Scientist: The target is a bacterial homing endonuclease LAGLIDADG domain-containing protein.

Target sequence: MAIIRNAETIEAAKTLLRSYYERNGCIRFRQDQPEKGRLGGVELRFIVGNMNERREVSNALKVLSIPHGRVYRKQPTRRQWVVPLYTRVNIVRLLQLVQPENHENLLQRIQEIIKRKSKSESKLLDQN

Starting nanobody, numbered sequentially: QVQLVESGGGSVQAGGSLRLSCAASGKTFSLTAMGWFRQAPGKEREGVAALSWLLPSTYYADSVKGRFTVSLDNAKNTVYLQMNSLKPEDTALYYCAAIDRDTSLYRSESEYAYWGQGTQVTVSA

A model of the two together, with the target as the first chain:
Amino acid sequence: MAIIRNAETIEAAKTLLRSYYERNGCIRFRQDQPEKGRLGGVELRFIVGNMNERREVSNALKVLSIPHGRVYRKQPTRRQWVVPLYTRVNIVRLLQLVQPENHENLLQRIQEIIKRKSKSESKLLDQN
Amino acid sequence: QVQLVESGGGSVQAGGSLRLSCAASGKTFSLTAMGWFRQAPGKEREGVAALSWLLPSTYYADSVKGRFTVSLDNAKNTVYLQMNSLKPEDTALYYCAAIDRDTSLYRSESEYAYWGQGTQVTVSA
Repeated sequence: MAIIRNAETIEAAKTLLRSYYERNGCIRFRQDQPEKGRLGGVELRFIVGNMNERREVSNALKVLSIPHGRVYRKQPTRRQWVVPLYTRVNIVRLLQLVQPENHENLLQRIQEIIKRKSKSESKLLDQN
Repeated sequence: QVQLVESGGGSVQAGGSLRLSCAASGKTFSLTAMGWFRQAPGKEREGVAALSWLLPSTYYADSVKGRFTVSLDNAKNTVYLQMNSLKPEDTALYYCAAIDRDTSLYRSESEYAYWGQGTQVTVSA
């Protein structure tokens, strides 16, 4: 039976997203390019294996009021899709609400990136 | 787009208390901080208190520490400013403001993109 689990409550959405993230989710940290004013690119990925899983993740994010990026296929030859979060703000919100394993370390890394970016932007404005 | 609406202003005698509210509506999911600013007649606008849920952290101006408390409800759409032990020098137009980007500079007025119309607080001797 193909039952789509539509989380109706905030707690159900958190539980569902934690399960998906801990299964095979990840965060990609991109190399800084400070000479171009580009610091701290990050992407959080939920990796799902079918359209029902994609819809469950997308719905749970909607319940938490966390927008996600365009869903994309990981490889043409595999049945894997990525539901991505592209902004540091949305990734921090997800980690704070869902609290997957190791979330405190991940939060610290992202918050340090935000602080570096803010400091760099303030320095550039001051040099004008 | 985010809209901010302040409420709770009014007149009180020195030593009294007021609680200001700031309700945010619209695309509030992008907000990372909210703060309170005030402007007394003939003076420049100054930061009073702010809360960042991105870091997280709170900030208070020295002149209000121990007397004012900023808080956020669980829905994160409304910020409050509890003002106790009010003094005549707290008389001002109080503004709510919000940041919609990933910055740690939530103490800086220039980072605030959205502003309310203000609510008047008058403290008589």

All structures and binding outcomes here come from computation, not measurement.

Take T103→K/S104→D in the nanobody's CDR3. Both original residues hydrogen-bond to target S118, and S104 also rests against target K115. How does this variant compare with our reference, the starting design?

Colleague: It is predicted to be harmful, so the reference stays. No reliable binding arrangement emerges. Losing two small hydroxyl side chains beside S118 may matter, but neither change can be blamed individually.

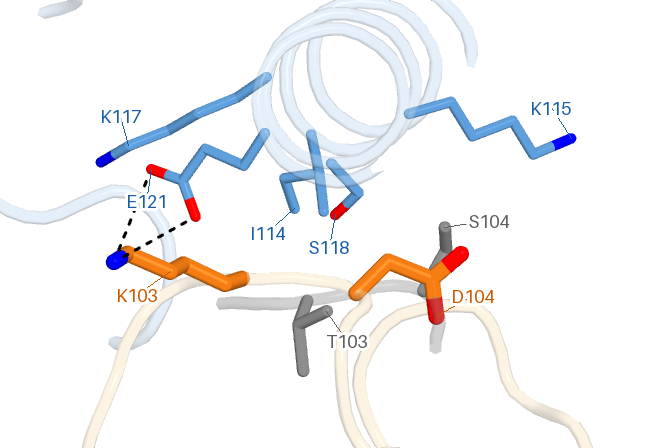
T103→K/S104→D near target K115 and S118, with old side chains in gray, new ones in orange and target residues in blue. Only one of the repeated predictions is pictured each time, with dashes for its possible hydrogen bonds; some don't hold up in repeat predictions, and the text doesn't count them.

Scientist: What about L105→Y? That CDR3 leucine lies against target S118.

Colleague: Predicted affinity decreases, and the nanobody's placement becomes uncertain. An aromatic ring may fit this helix surface less well than leucine's flexible, branched side chain.

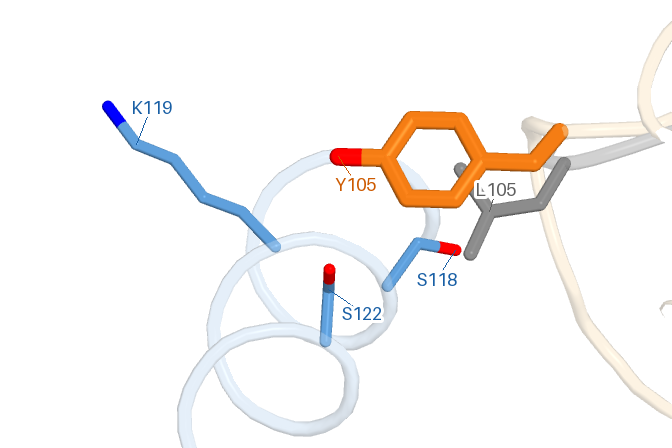
L105→Y near target S118, K119 and S122.

Scientist: In CDR3, D102 forms a salt bridge with target R88 and touches V89. What does D102→Q do?

Colleague: It is predicted to be very damaging, leaving no trustworthy model of the complex. Glutamine can hydrogen-bond but is neutral, so the likely loss is the charge pairing with R88.

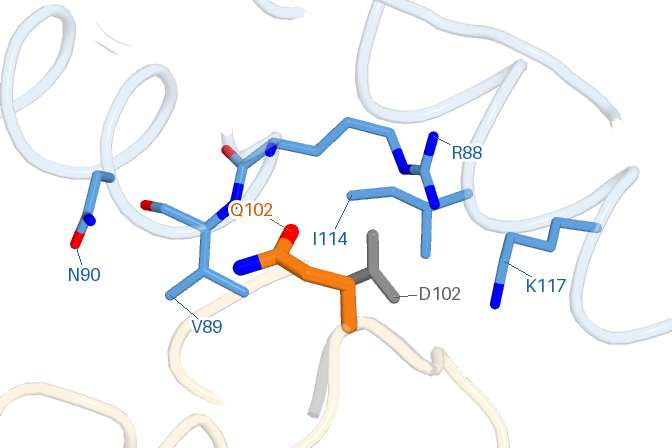
D102→Q overlaid on the reference pose, near target R88 and V89.

Scientist: Back at the leucine touching target S118, how does L105→H fare?

Colleague: It underperforms badly in silico, with no dependable placement. Histidine and tyrosine both put a flat ring with polar atoms here, which suggests that an aliphatic side chain suits the spot better.

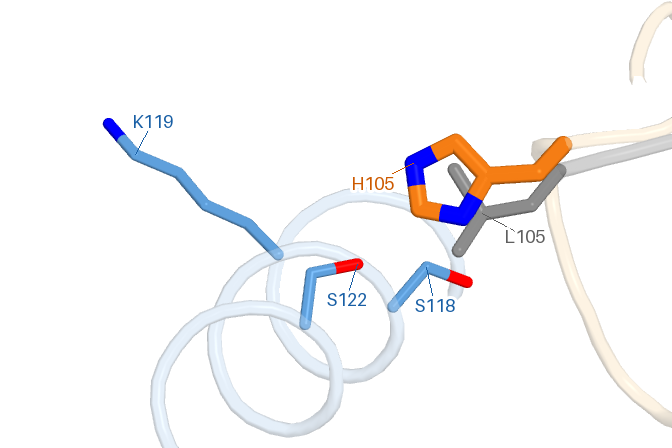
L105→H near target S118, K119 and S122.

Scientist: And R101→Y? This CDR3 arginine makes a salt bridge with target E121.

Colleague: That variant is predicted to bind much more weakly, and its position on the target is unresolved. Tyrosine cannot supply a positive charge, so E121 presumably loses an important partner.

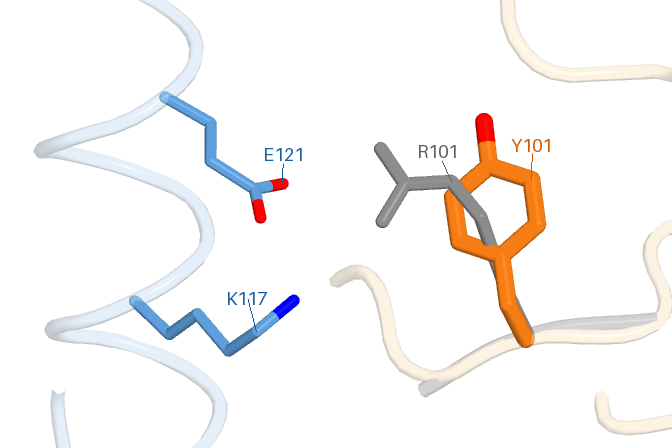
R101→Y overlaid on the reference pose, near target K117 and E121.

Scientist: Consider S104→V alone. The serine touches target K115 and hydrogen-bonds to S118 through both backbone and side chain.

Colleague: Predicted affinity decreases sharply, and no clear binding mode remains. Valine removes the hydroxyl and adds branching near the backbone, which could disturb both bonds to S118.

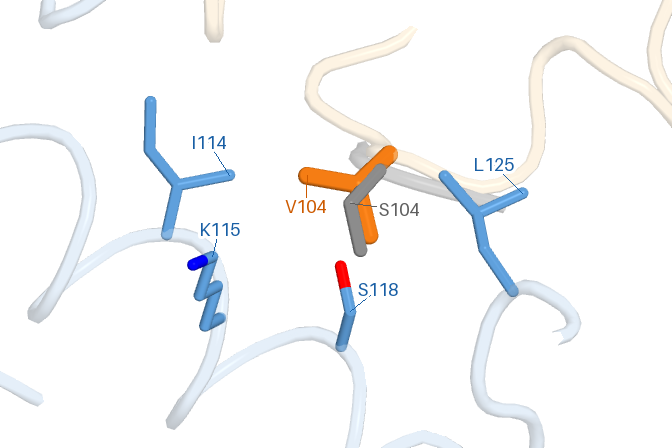
S104→V near target I114, K115 and S118.

Scientist: In CDR2, L55 lies against target K115, and its backbone hydrogen-bonds to Q111. What happens with L55→N?

Colleague: The change is predicted to be very harmful, with no credible docking. Lysine has a long hydrocarbon stem below its charge, and polar asparagine probably covers it less well than leucine does.

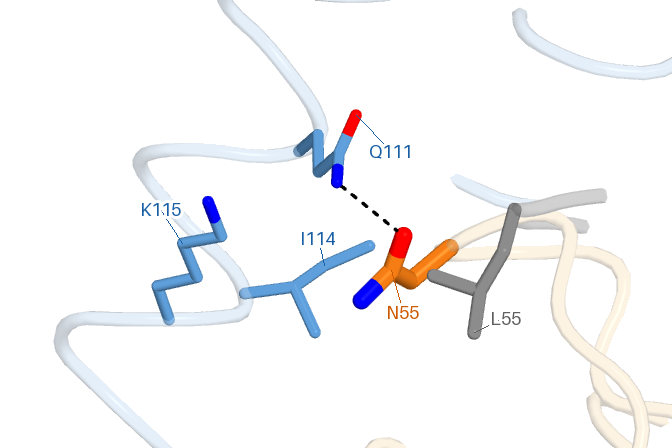
L55→N near target Q111, I114 and K115.

Scientist: How about T103→H, replacing the threonine that hydrogen-bonds to target S118?

Colleague: It is predicted to be strongly damaging, and the complex cannot be placed with confidence. Like lysine, histidine is larger than threonine, so the space beside this helix may be limited.

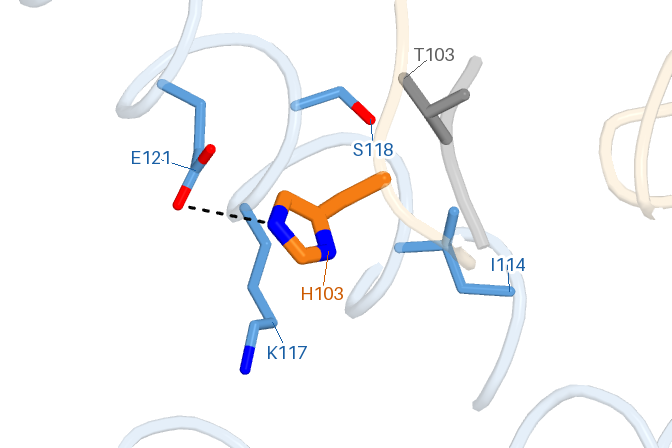
T103→H near target K117, S118 and E121.

Scientist: Now D102→E, at the aspartate that pairs with target R88 and touches V89?

Colleague: Predicted affinity increases greatly, and this variant becomes the reference. E102 keeps the salt bridge and the V89 contact while also packing against target R88 and I114. The extra methylene probably adds reach without sacrificing charge. Glutamine has similar length but fares poorly, which points to the charge being needed.

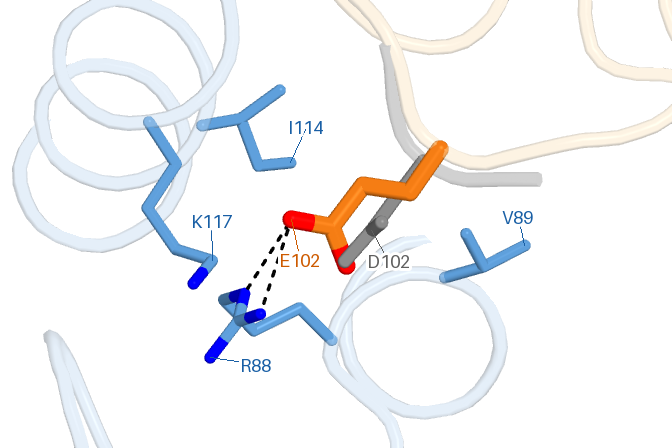
D102→E near target R88, V89 and I114.

Scientist: On that background, what does L55→Y do to the leucine's contact with target K115 and backbone bond to Q111?

Colleague: It underperforms severely in silico, so L55 stays. The tyrosine touches Q111 and hydrogen-bonds to its backbone, but the K115 contact disappears, and nanobody S104 loses a hydrogen bond to target S118. The bulky ring may shift the interface, costing more than its new bond provides.

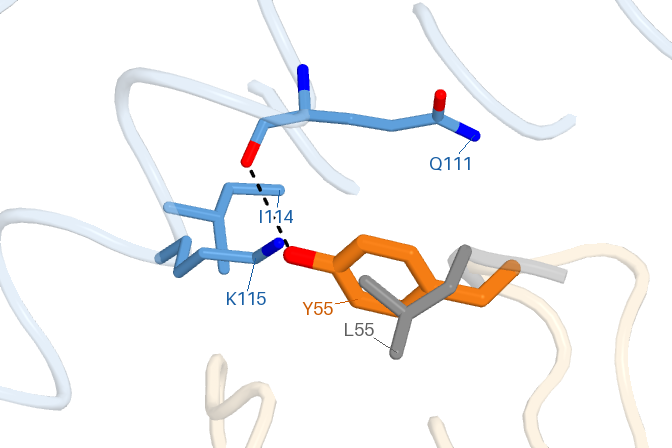
L55→Y near target Q111, I114 and K115.

Scientist: Take W53→T/L55→I, both in CDR2. The backbone of W53 hydrogen-bonds to target Q96, while L55 engages Q111 and K115.

Colleague: The pair is predicted to be advantageous, and both changes enter the reference. T53 preserves the backbone bond to Q96, which evidently does not require tryptophan. I55 loses the backbone bond to Q111 but nestles against Q111, I114 and K115. That broader packing might help, although the two contributions cannot be separated.

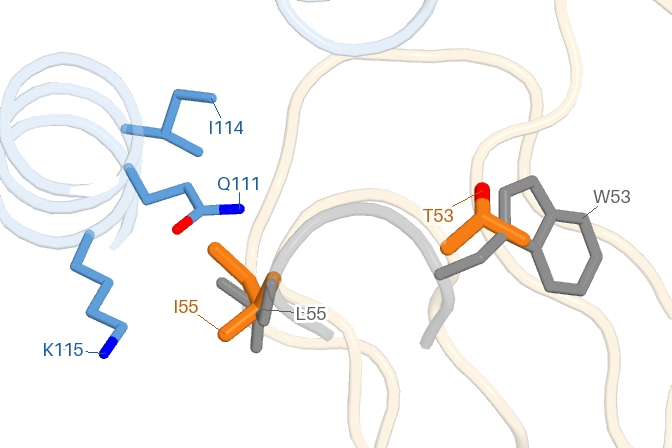
W53→T/L55→I, shown with target Q111, I114 and K115.

Scientist: Next door, P56 only grazes target Q96 and Q111. What about P56→S?

Colleague: This variant is predicted to bind more tightly and becomes the reference. S56 hydrogen-bonds to Q111, while nanobody I55 gives up its packing against that residue. A small hydroxyl seems well suited to the glutamine's amide, and removing proline may also let the loop adjust.

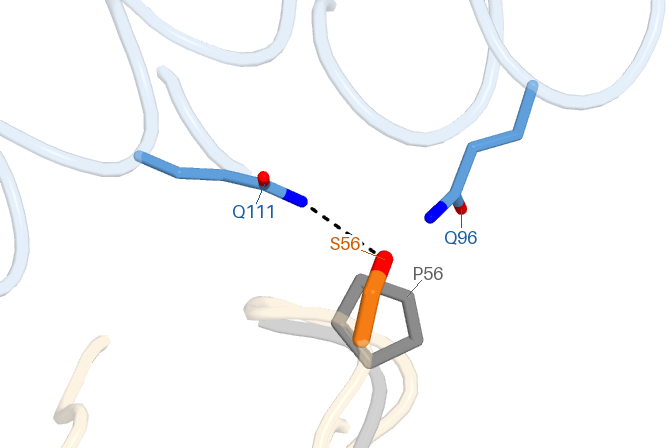
P56→S near target Q96 and Q111.

Scientist: L54 in CDR2 sits against target V89, V92 and I114, with a backbone hydrogen bond to Q111. How does L54→F do?

Colleague: It is predicted to be highly damaging, with no convincing bound arrangement. Phenylalanine is hydrophobic too, so the likely problem is shape: its rigid ring may not fit among those three aliphatic side chains.

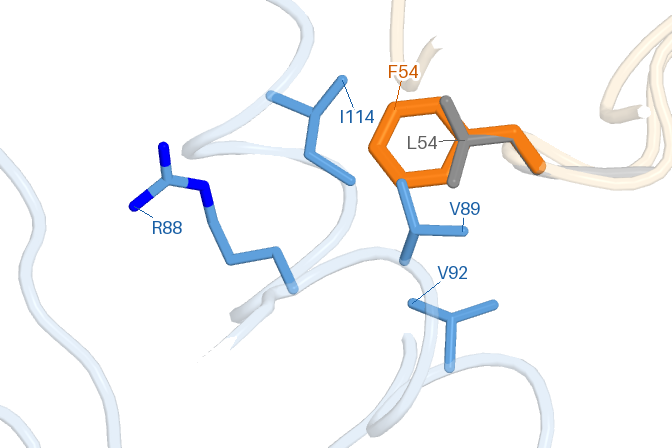
L54→F overlaid on the reference pose, near target V89, V92 and I114.

Scientist: And S56→Y, where the serine hydrogen-bonds to target Q111?

Colleague: Predicted affinity decreases steeply, so S56 is kept. Tyrosine merely brushes Q96 and Q111, and the hydrogen bond is gone. Nanobody F29 gains a contact with target P67, without making up the loss. Tyrosine's hydroxyl probably sits too far from the backbone to stand in for serine's.

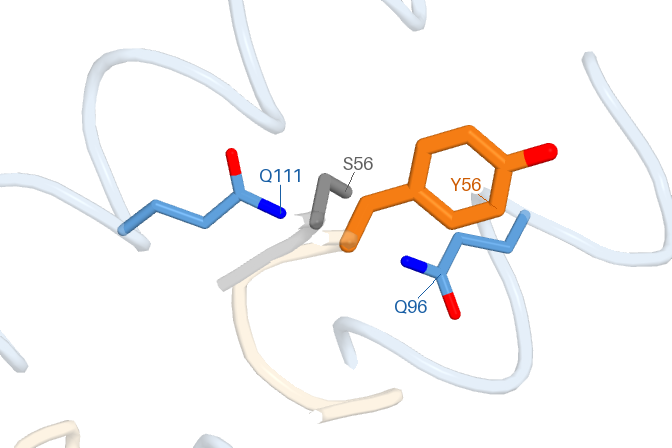
S56→Y near target Q96 and Q111.

Scientist: E102 has its salt bridge to target R88 and packs against R88, V89 and I114. What does E102→I give?

Colleague: The variant is predicted to bind far more weakly, and its placement is unreliable. Isoleucine could suit the hydrophobic neighbors but cannot pair with arginine. Both neutral replacements at this position now suggest that an acid is needed.

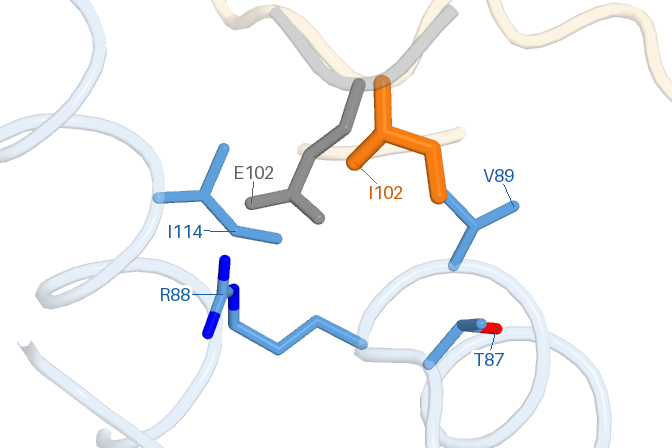
E102→I overlaid on the reference pose, near target R88, V89 and I114.

Scientist: In CDR1, consider F29→Y/T32→Y. In the reference, F29 touches target S65 and hydrogen-bonds to R93 through its backbone, and T32 touches V89.

Colleague: Together they are predicted to be harmful, and neither is kept. The tyrosines still contact S65 and V89, respectively, but the bond to R93 is missing. That loss may explain the result, though either change could be responsible.

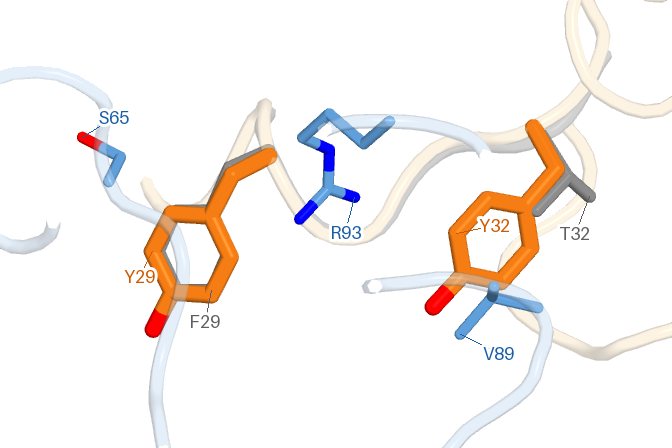
F29→Y/T32→Y near target S65, V89 and R93.

Scientist: What about L54→E, at the leucine lying among target V89, V92 and I114?

Colleague: It underperforms by a wide margin in silico, with no well-defined complex. Burying a carboxylate against hydrophobic residues is probably costly. Taken with phenylalanine, this suggests the patch selects for both nonpolar character and shape.

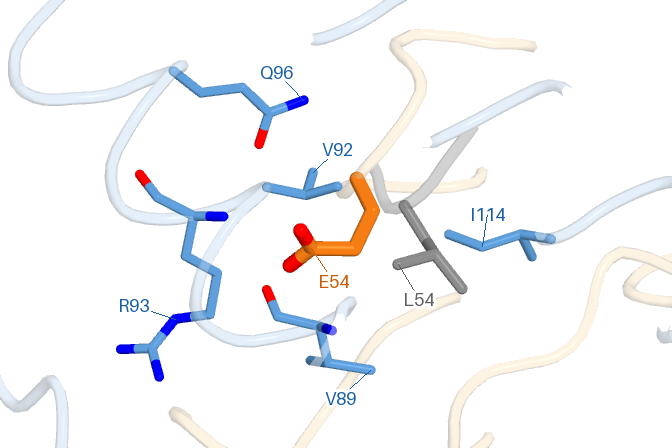
L54→E overlaid on the reference pose, near target V89, V92 and I114.

Scientist: And I55→Q/L105→D? Here I55 rests against target K115, and L105 against S118.

Colleague: That combination is predicted to be very harmful, and the binding mode is uncertain. Both changes replace an aliphatic contact with a polar group. This fits the earlier results at these positions, but their separate effects are unknown.

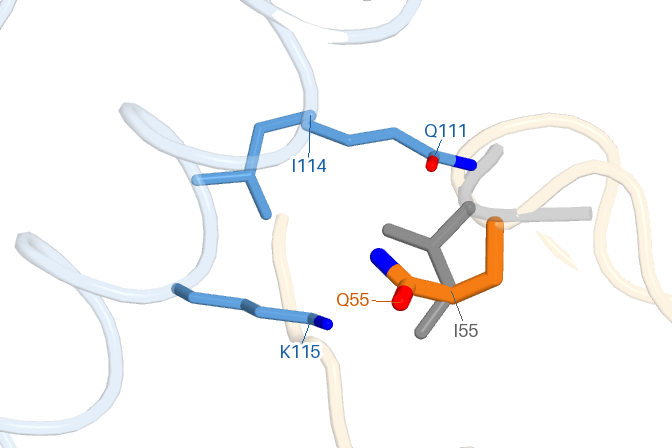
I55→Q near target Q111, I114 and K115.

Scientist: Which design is best overall?

Colleague: The one carrying W53→T/L55→I/P56→S/D102→E. It far outperforms the starting nanobody in silico, and its interface is modelled with confidence.

Final sequence: QVQLVESGGGSVQAGGSLRLSCAASGKTFSLTAMGWFRQAPGKEREGVAALSTLISSTYYADSVKGRFTVSLDNAKNTVYLQMNSLKPEDTALYYCAAIDRETSLYRSESEYAYWGQGTQVTVSA

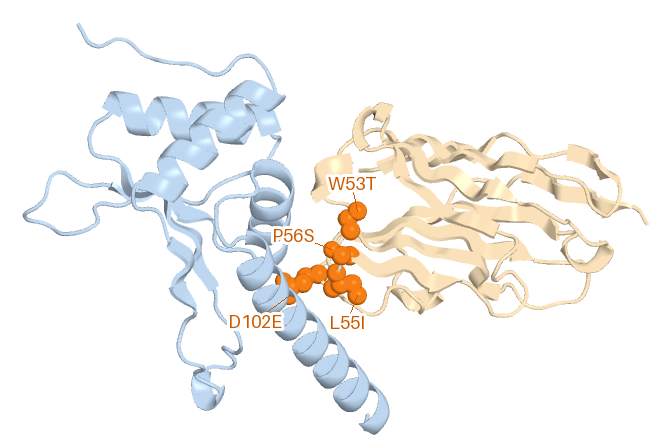
The final complex, with the target in pale blue, the nanobody in pale orange and side chains that differ from the start as orange spheres.

Scientist: So what does this target want from a binder?

Colleague: The predictions favor hydrophobic packing supported by two salt bridges. L54 covers target V89, V92 and I114, and a medium aliphatic residue at 55 lies along target K115. An acid at 102, preferably glutamate, pairs with target R88, while R101 pairs with target E121.

Around these, they favor small serines at 56 and 104 for hydrogen bonds to target Q111 and S118, and leucine at 105 against S118. Threonine at 103 is preferred to the larger residues tried, although its hydrogen bond is absent from the final model. F29 and T32 are best kept, along with the backbone bonds from nanobody positions 29, 53 and 54 to target R93, Q96 and Q111.

They argue against neutralizing 101 or 102, putting polar side chains at 54 or 55, removing the hydroxyl at 104, and introducing aromatic rings at 54, 55, 56, 103 or 105.